# Nanobody mutations at a Flavobacteriaceae sorting domain

A lysine stood out on the target's largely hydrophobic sheet, held in salt bridges by two aspartates of the starting nanobody. The target was a secretion system C-terminal sorting domain-containing protein from Flavobacteriaceae, possibly just one domain of it. All structures and binding effects here were computed, not measured, so read them as predictions.

Target sequence: MGLDNIYFSVSTLNTEIYNVKKNSILLSPNPSSDFIKISNLTKKEDYKIYNIIGAEIKKGPISNNQKLDISKLSKGIYVIKFENGNALKFIKK

Starting nanobody: QVQLVESGGGLVQAGGSLRLSCAASGRTSSDNDWGWFRQAPGKEREFVAVVDDEYNFDDYAHSVKGRFTISRDNAKNTVYLQMNSLKPEDTAVYYCAVIGFSEIGPITYYWGQGTQVTVSS

A model of the two together, with the target as the first chain:
């Protein structure tokens, strides 16, 4: 196998030009005090929220653009995980 | 791989101060959060402090709020823990951690080797 440098260069250039329209799960606002909203969900999913030490503190179903109430969470850094393994960091301020 | 080296631990009298340092070497990302944890003999490792990469948001365990301050120097890939008004219950091995978050995949933790802090009464 030759050097992978040539491979990386070609992939980077083509990806930048032709892969503009990717769907990715988005979380807003961040940081947030009251709620987070998850966008670009293709279906209803179960989520779990973990604190920085990995303890599960909240779970439930979520639909696209549904607001999740986080007003009762302590200030801190959290991760929300979905059934498909995707994870997003957010800050409760 | 990231390697973390803690320093600055030692023996100190109650009411005293110490400053811990944690230097990262190897491959690092600018979007990592930094944390300090501690483990006392016979107890589980517990959270002490964290500082966010993007917003410089910091947070602390209730038991150390007002006494400990986390800070970082991204140019040196180093995080610090200033510990003031130390108490015997602060005696523990202190570990720094680099905490990686991604849009896809699990939380990643990279642990240091630990540095002993002993607070005598």
């Amino acid at each position: 196998m030759g050097l992978d440098n040539i491979y990386f260069s070609v992939s980077t250039l083509n990806t930048e030009i032709y892969n503009v329209k990717k769907n990715s799960i988005l979380l807003s606002p961040n940081p947030s005090s009251d709620f987070i909203k998850i966008s670009n969900l293709t279906k209803k999913e179960d989520y779990k929220i973990y604190n920085i030490i990995g303890a599960e503190i909240k779970k439930g179903p979520i639909s696209n653009n549904q607001k999740l109430d986080i007003s009762k969470l302590s200030k801190g850094i959290y991760v929300i995980k979905f059934e498909n393994g995707n994870a997003l960091k957010f800050i409760k301020k | 791989q990231v390697q973390l080296v803690e320093s600055g631990g030692g023996l100190v009298q109650a009411g005293g101060s110490l400053r811990l340092s944690c230097a990262a070497s190897g491959r690092t990302s600018s979007d990592n959060d930094w944390g300090w944890f501690r483990q006392a003999p016979g107890k589980e490792r517990e959270f002490v402090a964290v500082v966010d990469d993007e917003y410089n948001f910091d947070d602390y365990a209730h038991s150390v709020k007002g006494r400990f301050t986390i800070s970082r120097d991204n140019a040196k890939n180093t995080v610090y823990l200033q510990m003031n008004s130390l108490k015997p219950e602060d005696t523990a091995v202190y570990y720094c951690a680099v905490i990686g978050f991604s849009e896809i995949g699990p939380i990643t933790y990279y642990w240091g080797q630990g540095t002993q802090v002993t607070v005598s009464s």

Numbering is sequential along each chain, not by an antibody scheme, and residues are the binder's unless marked as target. The lysine was target Lys89, paired with Asp33 and Asp52. Nearby, framework Phe47 covered target Ile52 and Ile53, while CDR2 Phe57 lay across target Lys75, Gly76, Ile77 and Ile91. Each design was made from and compared with the template, meaning the best design so far.

## Design 1: p.Glu103Ala

Glu103 in CDR3 only grazed target Asn86. With alanine there, predicted affinity was about unchanged. Ala103 brushed target Gly85 instead, suggesting that the carboxylate had contributed little.

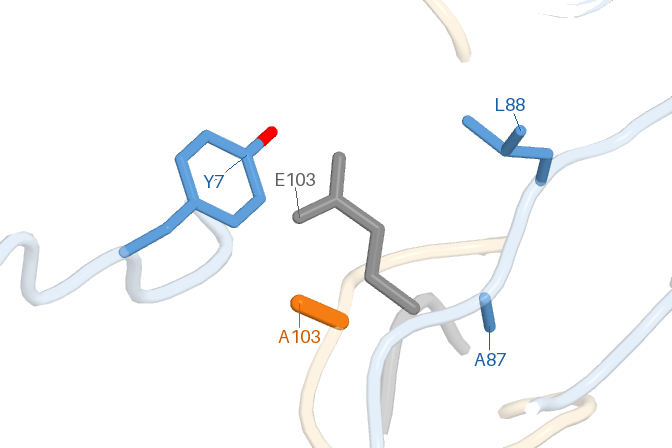
The p.Glu103Ala site, with the old side chain gray, the new one orange, and target Tyr7, Ala87 and Leu88 blue. These views use one predicted model apiece and draw its polar contacts as dashes; the text goes by what most predictions agree on, which may be fewer bonds.

## Design 2: p.Phe101Leu/p.Tyr109His

In CDR3, Phe101 rested on target Val79 and Lys89, and Tyr109 hydrogen-bonded to the backbone of target Ile52. The pair scored level with the template. In a shifted pose, Leu101 met target Val79 and Ala87, while His109 kept the bond and leaned on target Ile53. New packing may have offset what was lost.

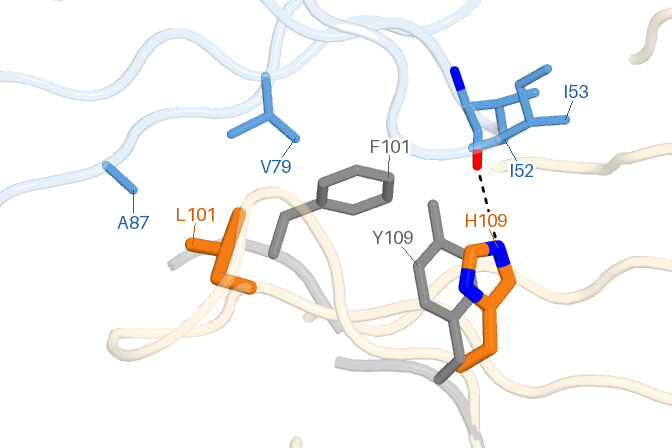
Mutations p.Phe101Leu/p.Tyr109His near target Ile52, Ile53, Val79 and Ala87, with the old binder overlaid on the new pose.

## Design 3: p.Asp31Asn/p.Glu103Arg/p.Ile107Met

Asp31 in CDR1 had no lasting contact, Glu103 grazed target Asn86, and Ile107 in CDR3 sat against target Val79. The combination was predicted to improve binding and became the template.

Arg103 hydrogen-bonded to the backbone of target Ile25 and paired its own backbone with that of target Ala87. Met107 stayed on target Val79, and Asn31 remained free. Better anchoring of CDR3 is a plausible reason, though no mutation was isolated.

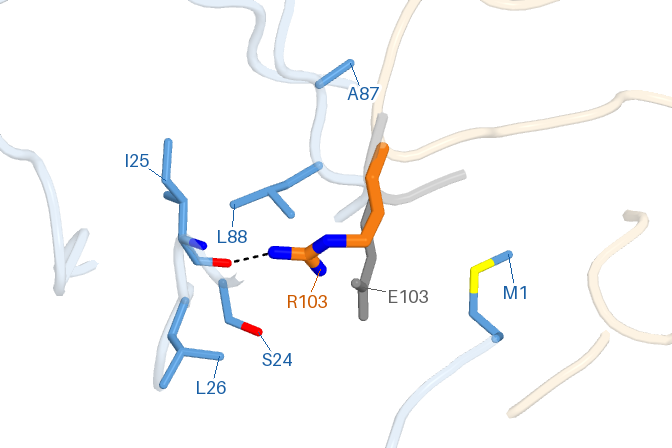
The p.Glu103Arg site with target Ser24, Ile25, Ala87 and Leu88.

## Design 4: p.Asn32Asp/p.Arg103Asp/p.Thr108Ser

Asn32 and Thr108 had no steady partners, whereas Arg103 bonded to target Ile25 and Ala87. The modelled interaction stayed about as strong. None of the new residues engaged the target, but Phe101 gained target Ile77, and Tyr55 traded its bond to the backbone of target Asn30 for another to that residue. Either these changes compensated or the arginine's bonds were dispensable.

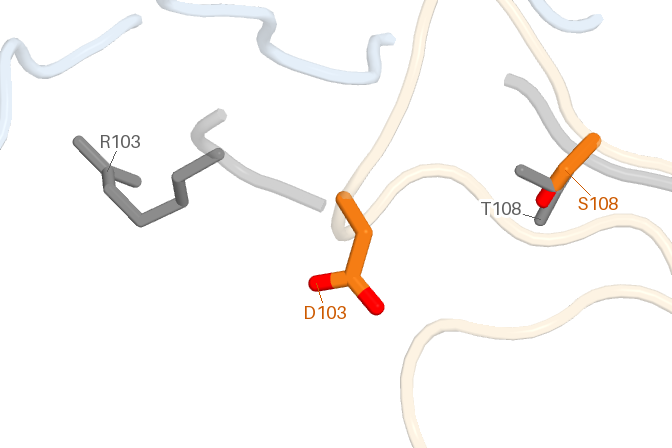
Mutations p.Arg103Asp/p.Thr108Ser, with the old binder overlaid on the new pose.

## Design 5: p.Thr28Ile/p.Asp58Thr

Thr28 in CDR1 made no stable contact, and Asp58 in CDR2 just reached target Lys75. Predicted affinity rose, and both mutations were carried forward. Neither new residue held on to the target, so the contacts did not explain the gain.

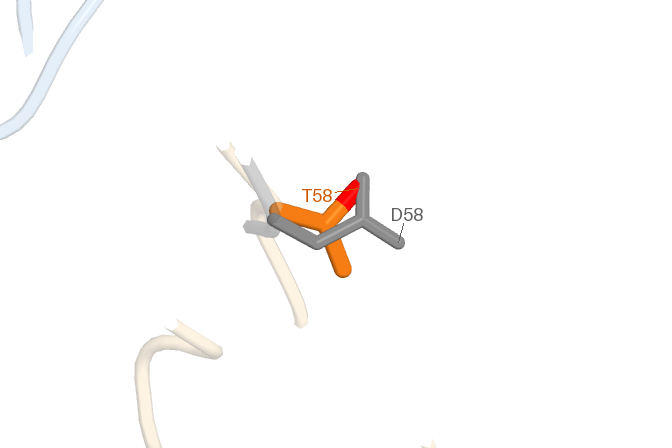
A close view of p.Asp58Thr.

## Design 6: p.Arg103Asn/p.Met107Ala

In this template, Arg103 paired backbones with target Ala87, and Met107 covered target Ile52 and Val79. The design scored below the template. Asn103 only skimmed target Asn86, Ala87 and Leu88, as Ala107 did target Ile6 and Tyr7. Alanine was probably too short for the hydrophobic patch, although the lost backbone bond may also have mattered.

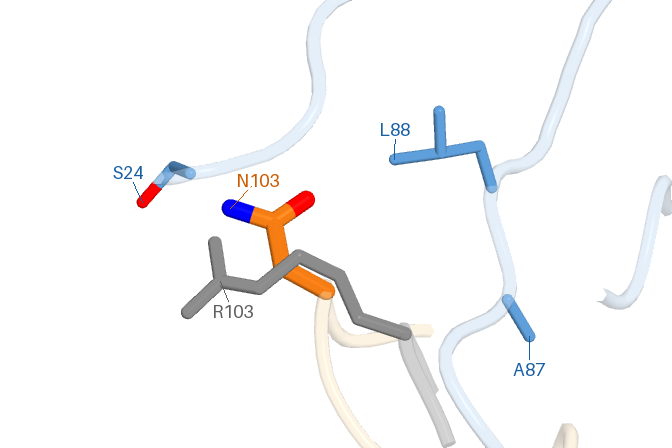
Mutation p.Arg103Asn near target Ser24, Ala87 and Leu88, with the old binder overlaid on the new pose.

## Design 7: p.Asp33Gly

Asp33 in CDR1 formed a salt bridge with target Lys89. Removing its side chain was predicted to impair binding. Gly33 made no steady contact, the pose moved, and Asp52 came off target Ile91. Glu54 and the Asn31 backbone picked up target Lys89, but apparently could not replace the original arrangement. Glycine may also have loosened the loop.

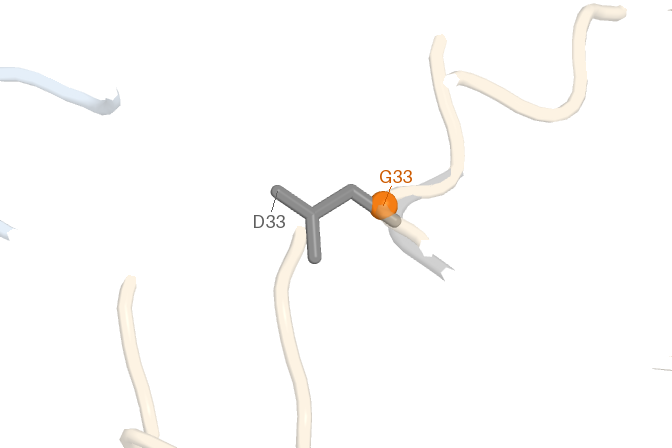
Mutation p.Asp33Gly, with the old binder overlaid on the new pose.

## Design 8: p.Gly105Ile

Gly105 in CDR3 lightly touched target Gly85 and Ala87. With isoleucine, the modelled interaction got stronger, and this design became the template. Ile105 itself found no steady partner, but the pose shifted and Pro106 settled against target Lys81 and Ala87. A β-branched residue restricts the backbone far more than glycine does, so the benefit may have come through loop shape.

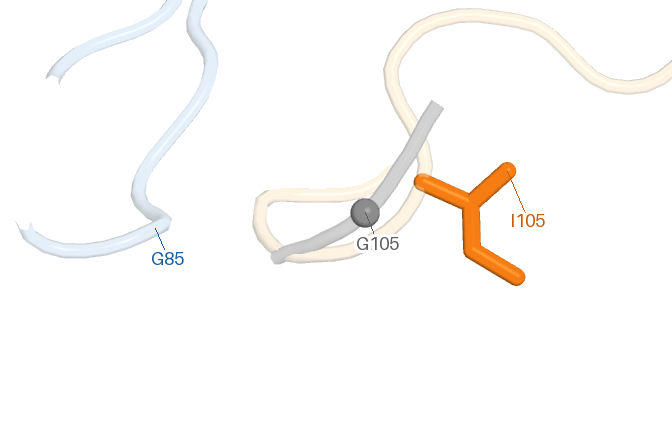
The p.Gly105Ile site beside target Gly85.

## Design 9: p.Asp33Glu/p.Arg103Asp/p.Tyr109Val

Asp33 bridged to target Lys89, Arg103 bonded to target Ile25 and Ala87, and Tyr109 to target Ile52. Predicted affinity fell sharply, and the binder could not be placed reliably. Valine lacks a hydrogen-bonding side chain and glutamate might overreach the lysine, but both explanations are guesses.

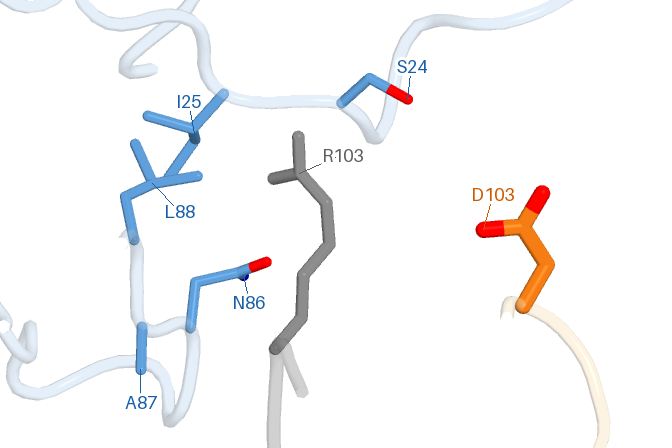
Mutation p.Arg103Asp overlaid on the template's pose, near target Ile25, Asn86 and Ala87.

## Design 10: p.Arg103His/p.Ile104Lys/p.Tyr109Asp

Arg103 held target Ile25 and Ala87, the Ile104 backbone bonded to target Lys81, and Tyr109 reached target Ile52. This design scored far below the template. All three positions lost steady contact, and Pro106 left target Ala87. Lys104 may have been repelled by target Lys81, and aspartate was probably too short and polar to replace tyrosine.

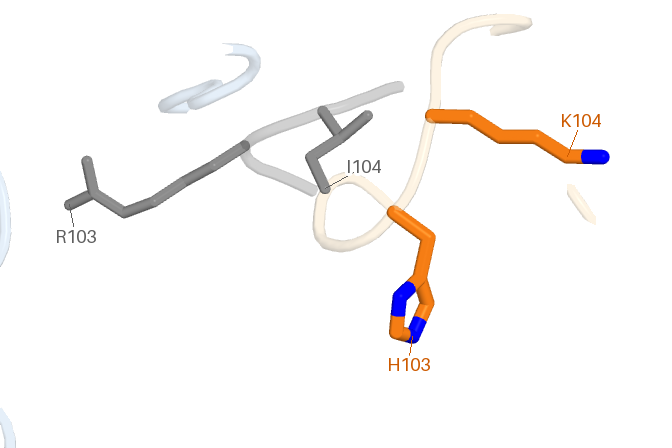
Mutations p.Arg103His/p.Ile104Lys, with the old binder overlaid on the new pose.

## Design 11: p.Tyr55Asp/p.Arg103Pro/p.Pro106Gly

Tyr55 in CDR2 bonded to the backbone of target Asn30 and lay against target Pro31 and Ile91. Arg103 held target Ile25 and Ala87, and Pro106 rested on target Lys81 and Ala87. The modelled interaction got much weaker.

In a shifted pose, Asp55 had no partner and Asp52 lost its bridge to target Lys89. Pro103 kept a backbone bond to target Ala87, while Gly106 made only glancing contacts. Putting a charge in place of a ring beside hydrophobic residues was a likely cost, though not tested alone.

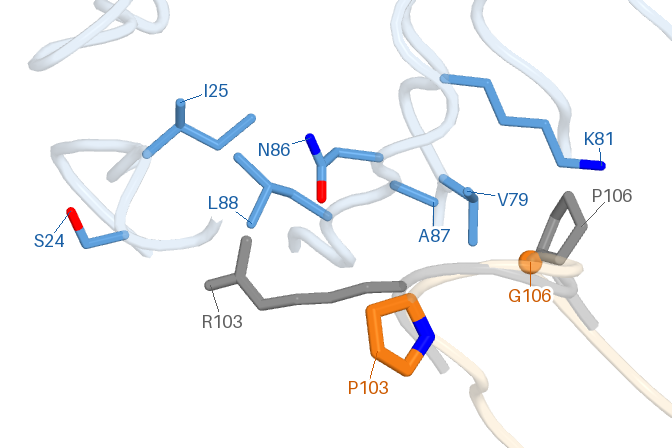
Mutations p.Arg103Pro/p.Pro106Gly with target Ile25, Val79, Lys81 and Ala87.

## Design 12: p.Tyr109His

Tyr109 hydrogen-bonded to the backbone of target Ile52. On its own, histidine was predicted to impair binding. His109 kept the bond, but Pro106 slipped off target Lys81. The smaller ring may have seated CDR3 differently. Design 2 had tolerated this mutation alongside Leu101 in an earlier template, so its cost seemed to depend on context.

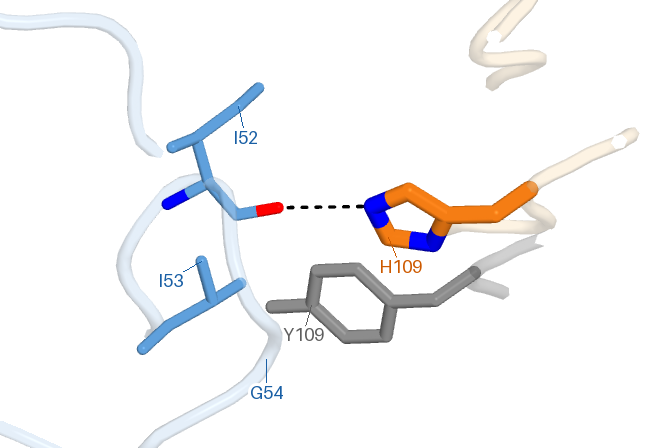
The p.Tyr109His site with target Ile52, Ile53 and Gly54.

## Design 13: p.Phe101Tyr/p.Arg103Tyr/p.Tyr109Glu

Phe101 covered target Ile77, Val79 and Lys89, Arg103 bonded to target Ile25 and Ala87, and Tyr109 to target Ile52. A large fall in predicted affinity followed. Tyr101 lost target Ile77, Tyr103 lay on target Gly85 and Asn86, Glu109 disengaged, and Pro106 lost its packing. As in design 10, an acid at 109 may have suited the target's isoleucine-rich loop poorly.

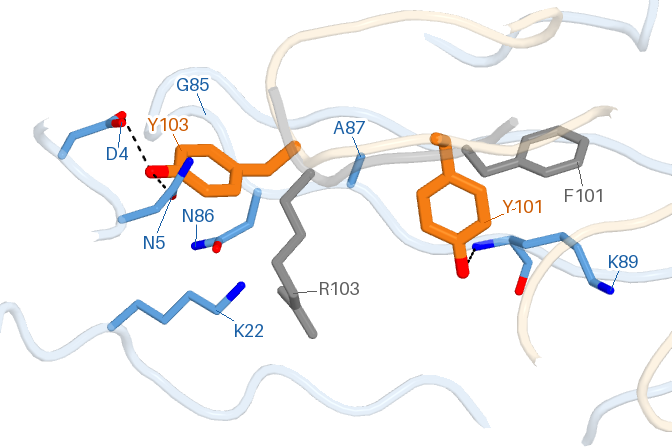
Mutations p.Phe101Tyr/p.Arg103Tyr with target Gly85, Asn86, Ala87 and Lys89.

## Design 14: p.Tyr55Thr/p.Ser102Thr

Tyr55 engaged target Asn30, Pro31 and Ile91, while Ser102 in CDR3 brushed target Ala87. The pair was predicted to impair binding severely. Thr55 kept only target Ile91, Thr102 behaved much like serine, and Pro106 left target Lys81. Threonine's short reach at 55 was the likelier cause, although an effect of Thr102 could not be excluded.

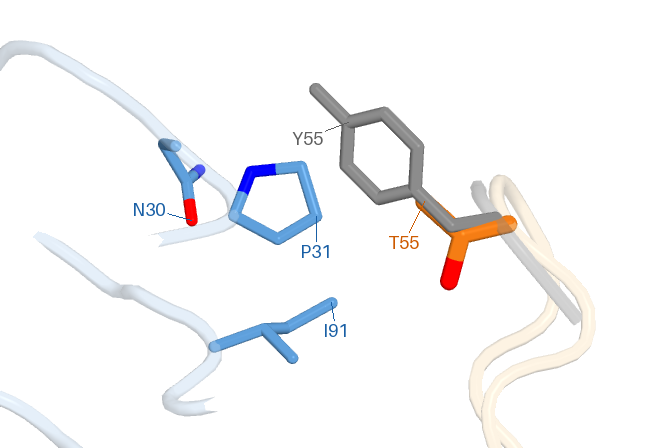
The p.Tyr55Thr site with target Asn30, Pro31 and Ile91.

## Design 15: p.Tyr55Met/p.Ile99Tyr/p.Pro106Val

Tyr55 held target Asn30, Pro31 and Ile91, Ile99 in CDR3 pressed on target Ile52, and Pro106 on target Lys81 and Ala87. The result scored far below the template, with no trustworthy pose from which to read contacts. Methionine lacks tyrosine's hydroxyl, and a ring at 99 might have crowded the interface.

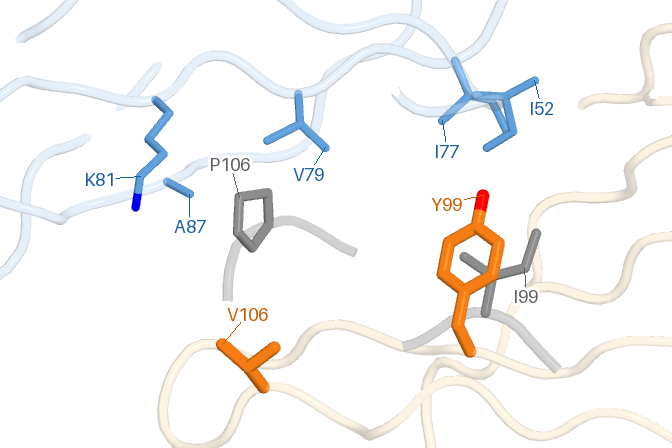
Mutations p.Ile99Tyr/p.Pro106Val overlaid on the template's pose, near target Ile52, Val79, Lys81 and Ala87.

## Design 16: p.Ile104Thr/p.Tyr109His

The Ile104 backbone bonded to target Lys81, and Tyr109 to target Ile52. Predicted affinity fell. His109 retained its bond, but Thr104 merely grazed target Gly85, and Pro106 lost target Lys81. Given design 12, the histidine could have accounted for the decline by itself.

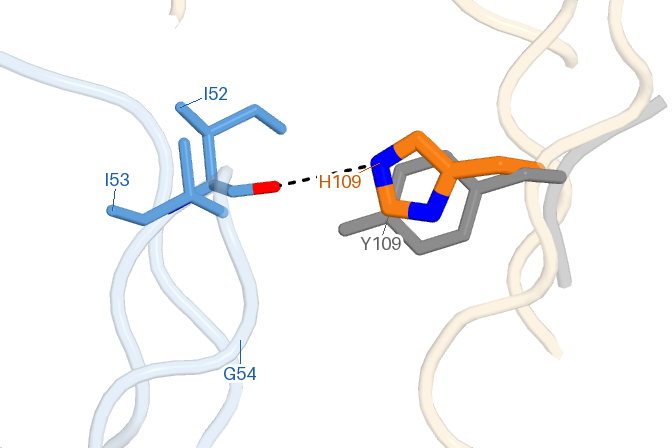
Target Ile52, Ile53 and Gly54 around p.Tyr109His.

## Design 17: p.Pro106Gly

Pro106 sat against target Lys81 and Ala87. Glycine left predicted affinity essentially where it was, and the template was kept. Gly106 only skimmed those residues and target Val79, but the Ile105 backbone gained a hydrogen bond to target Lys81. That bond may have compensated, or the proline's packing may have mattered little.

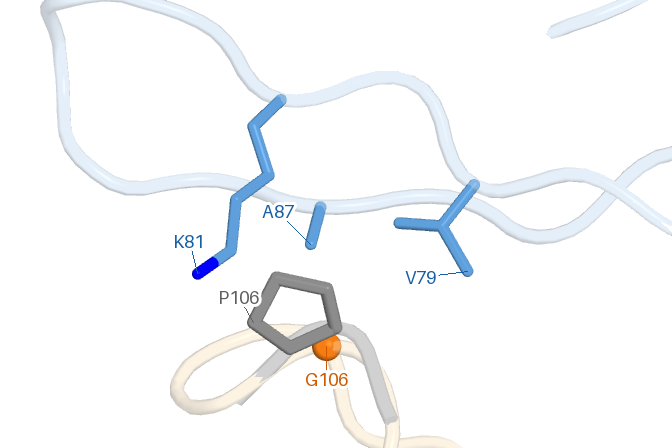
Mutation p.Pro106Gly near target Val79, Lys81 and Ala87, with the old binder overlaid on the new pose.

## Design 18: p.Tyr55Thr/p.Tyr109His

Tyr55 contacted target Asn30, Pro31 and Ile91, and Tyr109 bonded to target Ile52. With both replaced, the modelled interaction became far weaker. His109 kept its bond, while Thr55 reached only target Ile91. The drop exceeded that for histidine alone, pointing to the loss of Tyr55's ring and hydroxyl as an added cost.

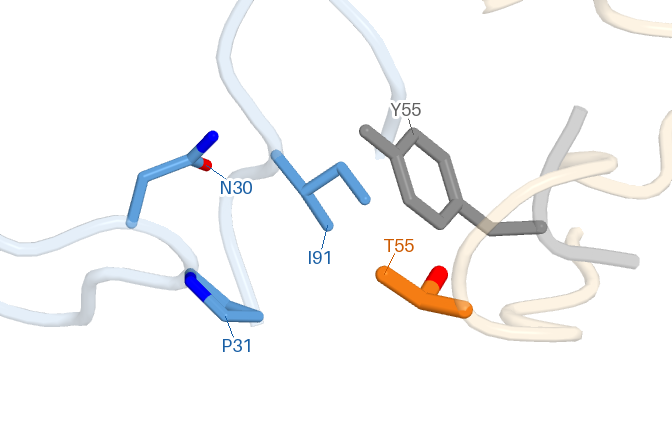
Target Asn30, Pro31 and Ile91 around p.Tyr55Thr.

## The final design and what the predictions favored

Design 8 was the best overall, carrying p.Thr28Ile/p.Asp31Asn/p.Asp58Thr/p.Glu103Arg/p.Gly105Ile/p.Ile107Met. It scored far above the start, and its interface was predicted with moderate confidence.

Final sequence: QVQLVESGGGLVQAGGSLRLSCAASGRISSNNDWGWFRQAPGKEREFVAVVDDEYNFTDYAHSVKGRFTISRDNAKNTVYLQMNSLKPEDTAVYYCAVIGFSRIIPMTYYWGQGTQVTVSS

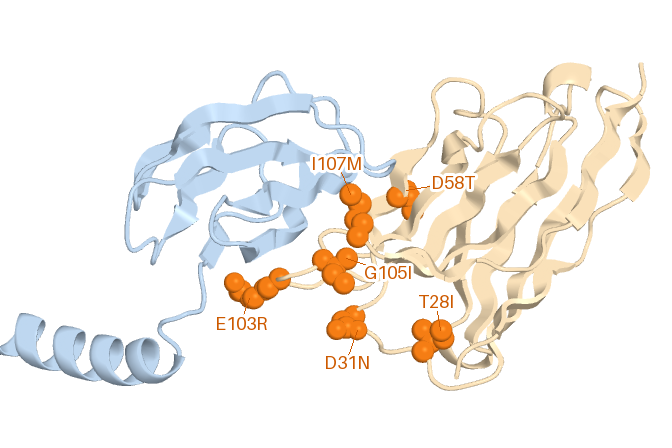
The final complex, with the target pale blue, the binder pale orange and the side chains that differ from the start as orange spheres.

The predictions favored a hydrophobic centre with polar anchors around it. Phe47, Val50, Phe57, Ile99, Phe101 and Met107 covered the patch formed by target Ile52, Ile53, Ile77, Val79 and Ile91, although the first three were never varied. Asp33 and Asp52 paired with target Lys89. Tyrosine was preferred at 55 and 109, probably for its reach to the target backbone and, at 55, its packing.

In CDR3, isoleucine was favored over glycine at 105 despite making no steady contact. Arg103 added hydrogen bonds, but it and Pro106 could each be replaced in one design without predicted loss. The models argued against removing the acid at 33 or shrinking either tyrosine. Less certainly, since these came only in combinations, they also disfavored alanine at 107, lysine at 104 and acids at 55 or 109.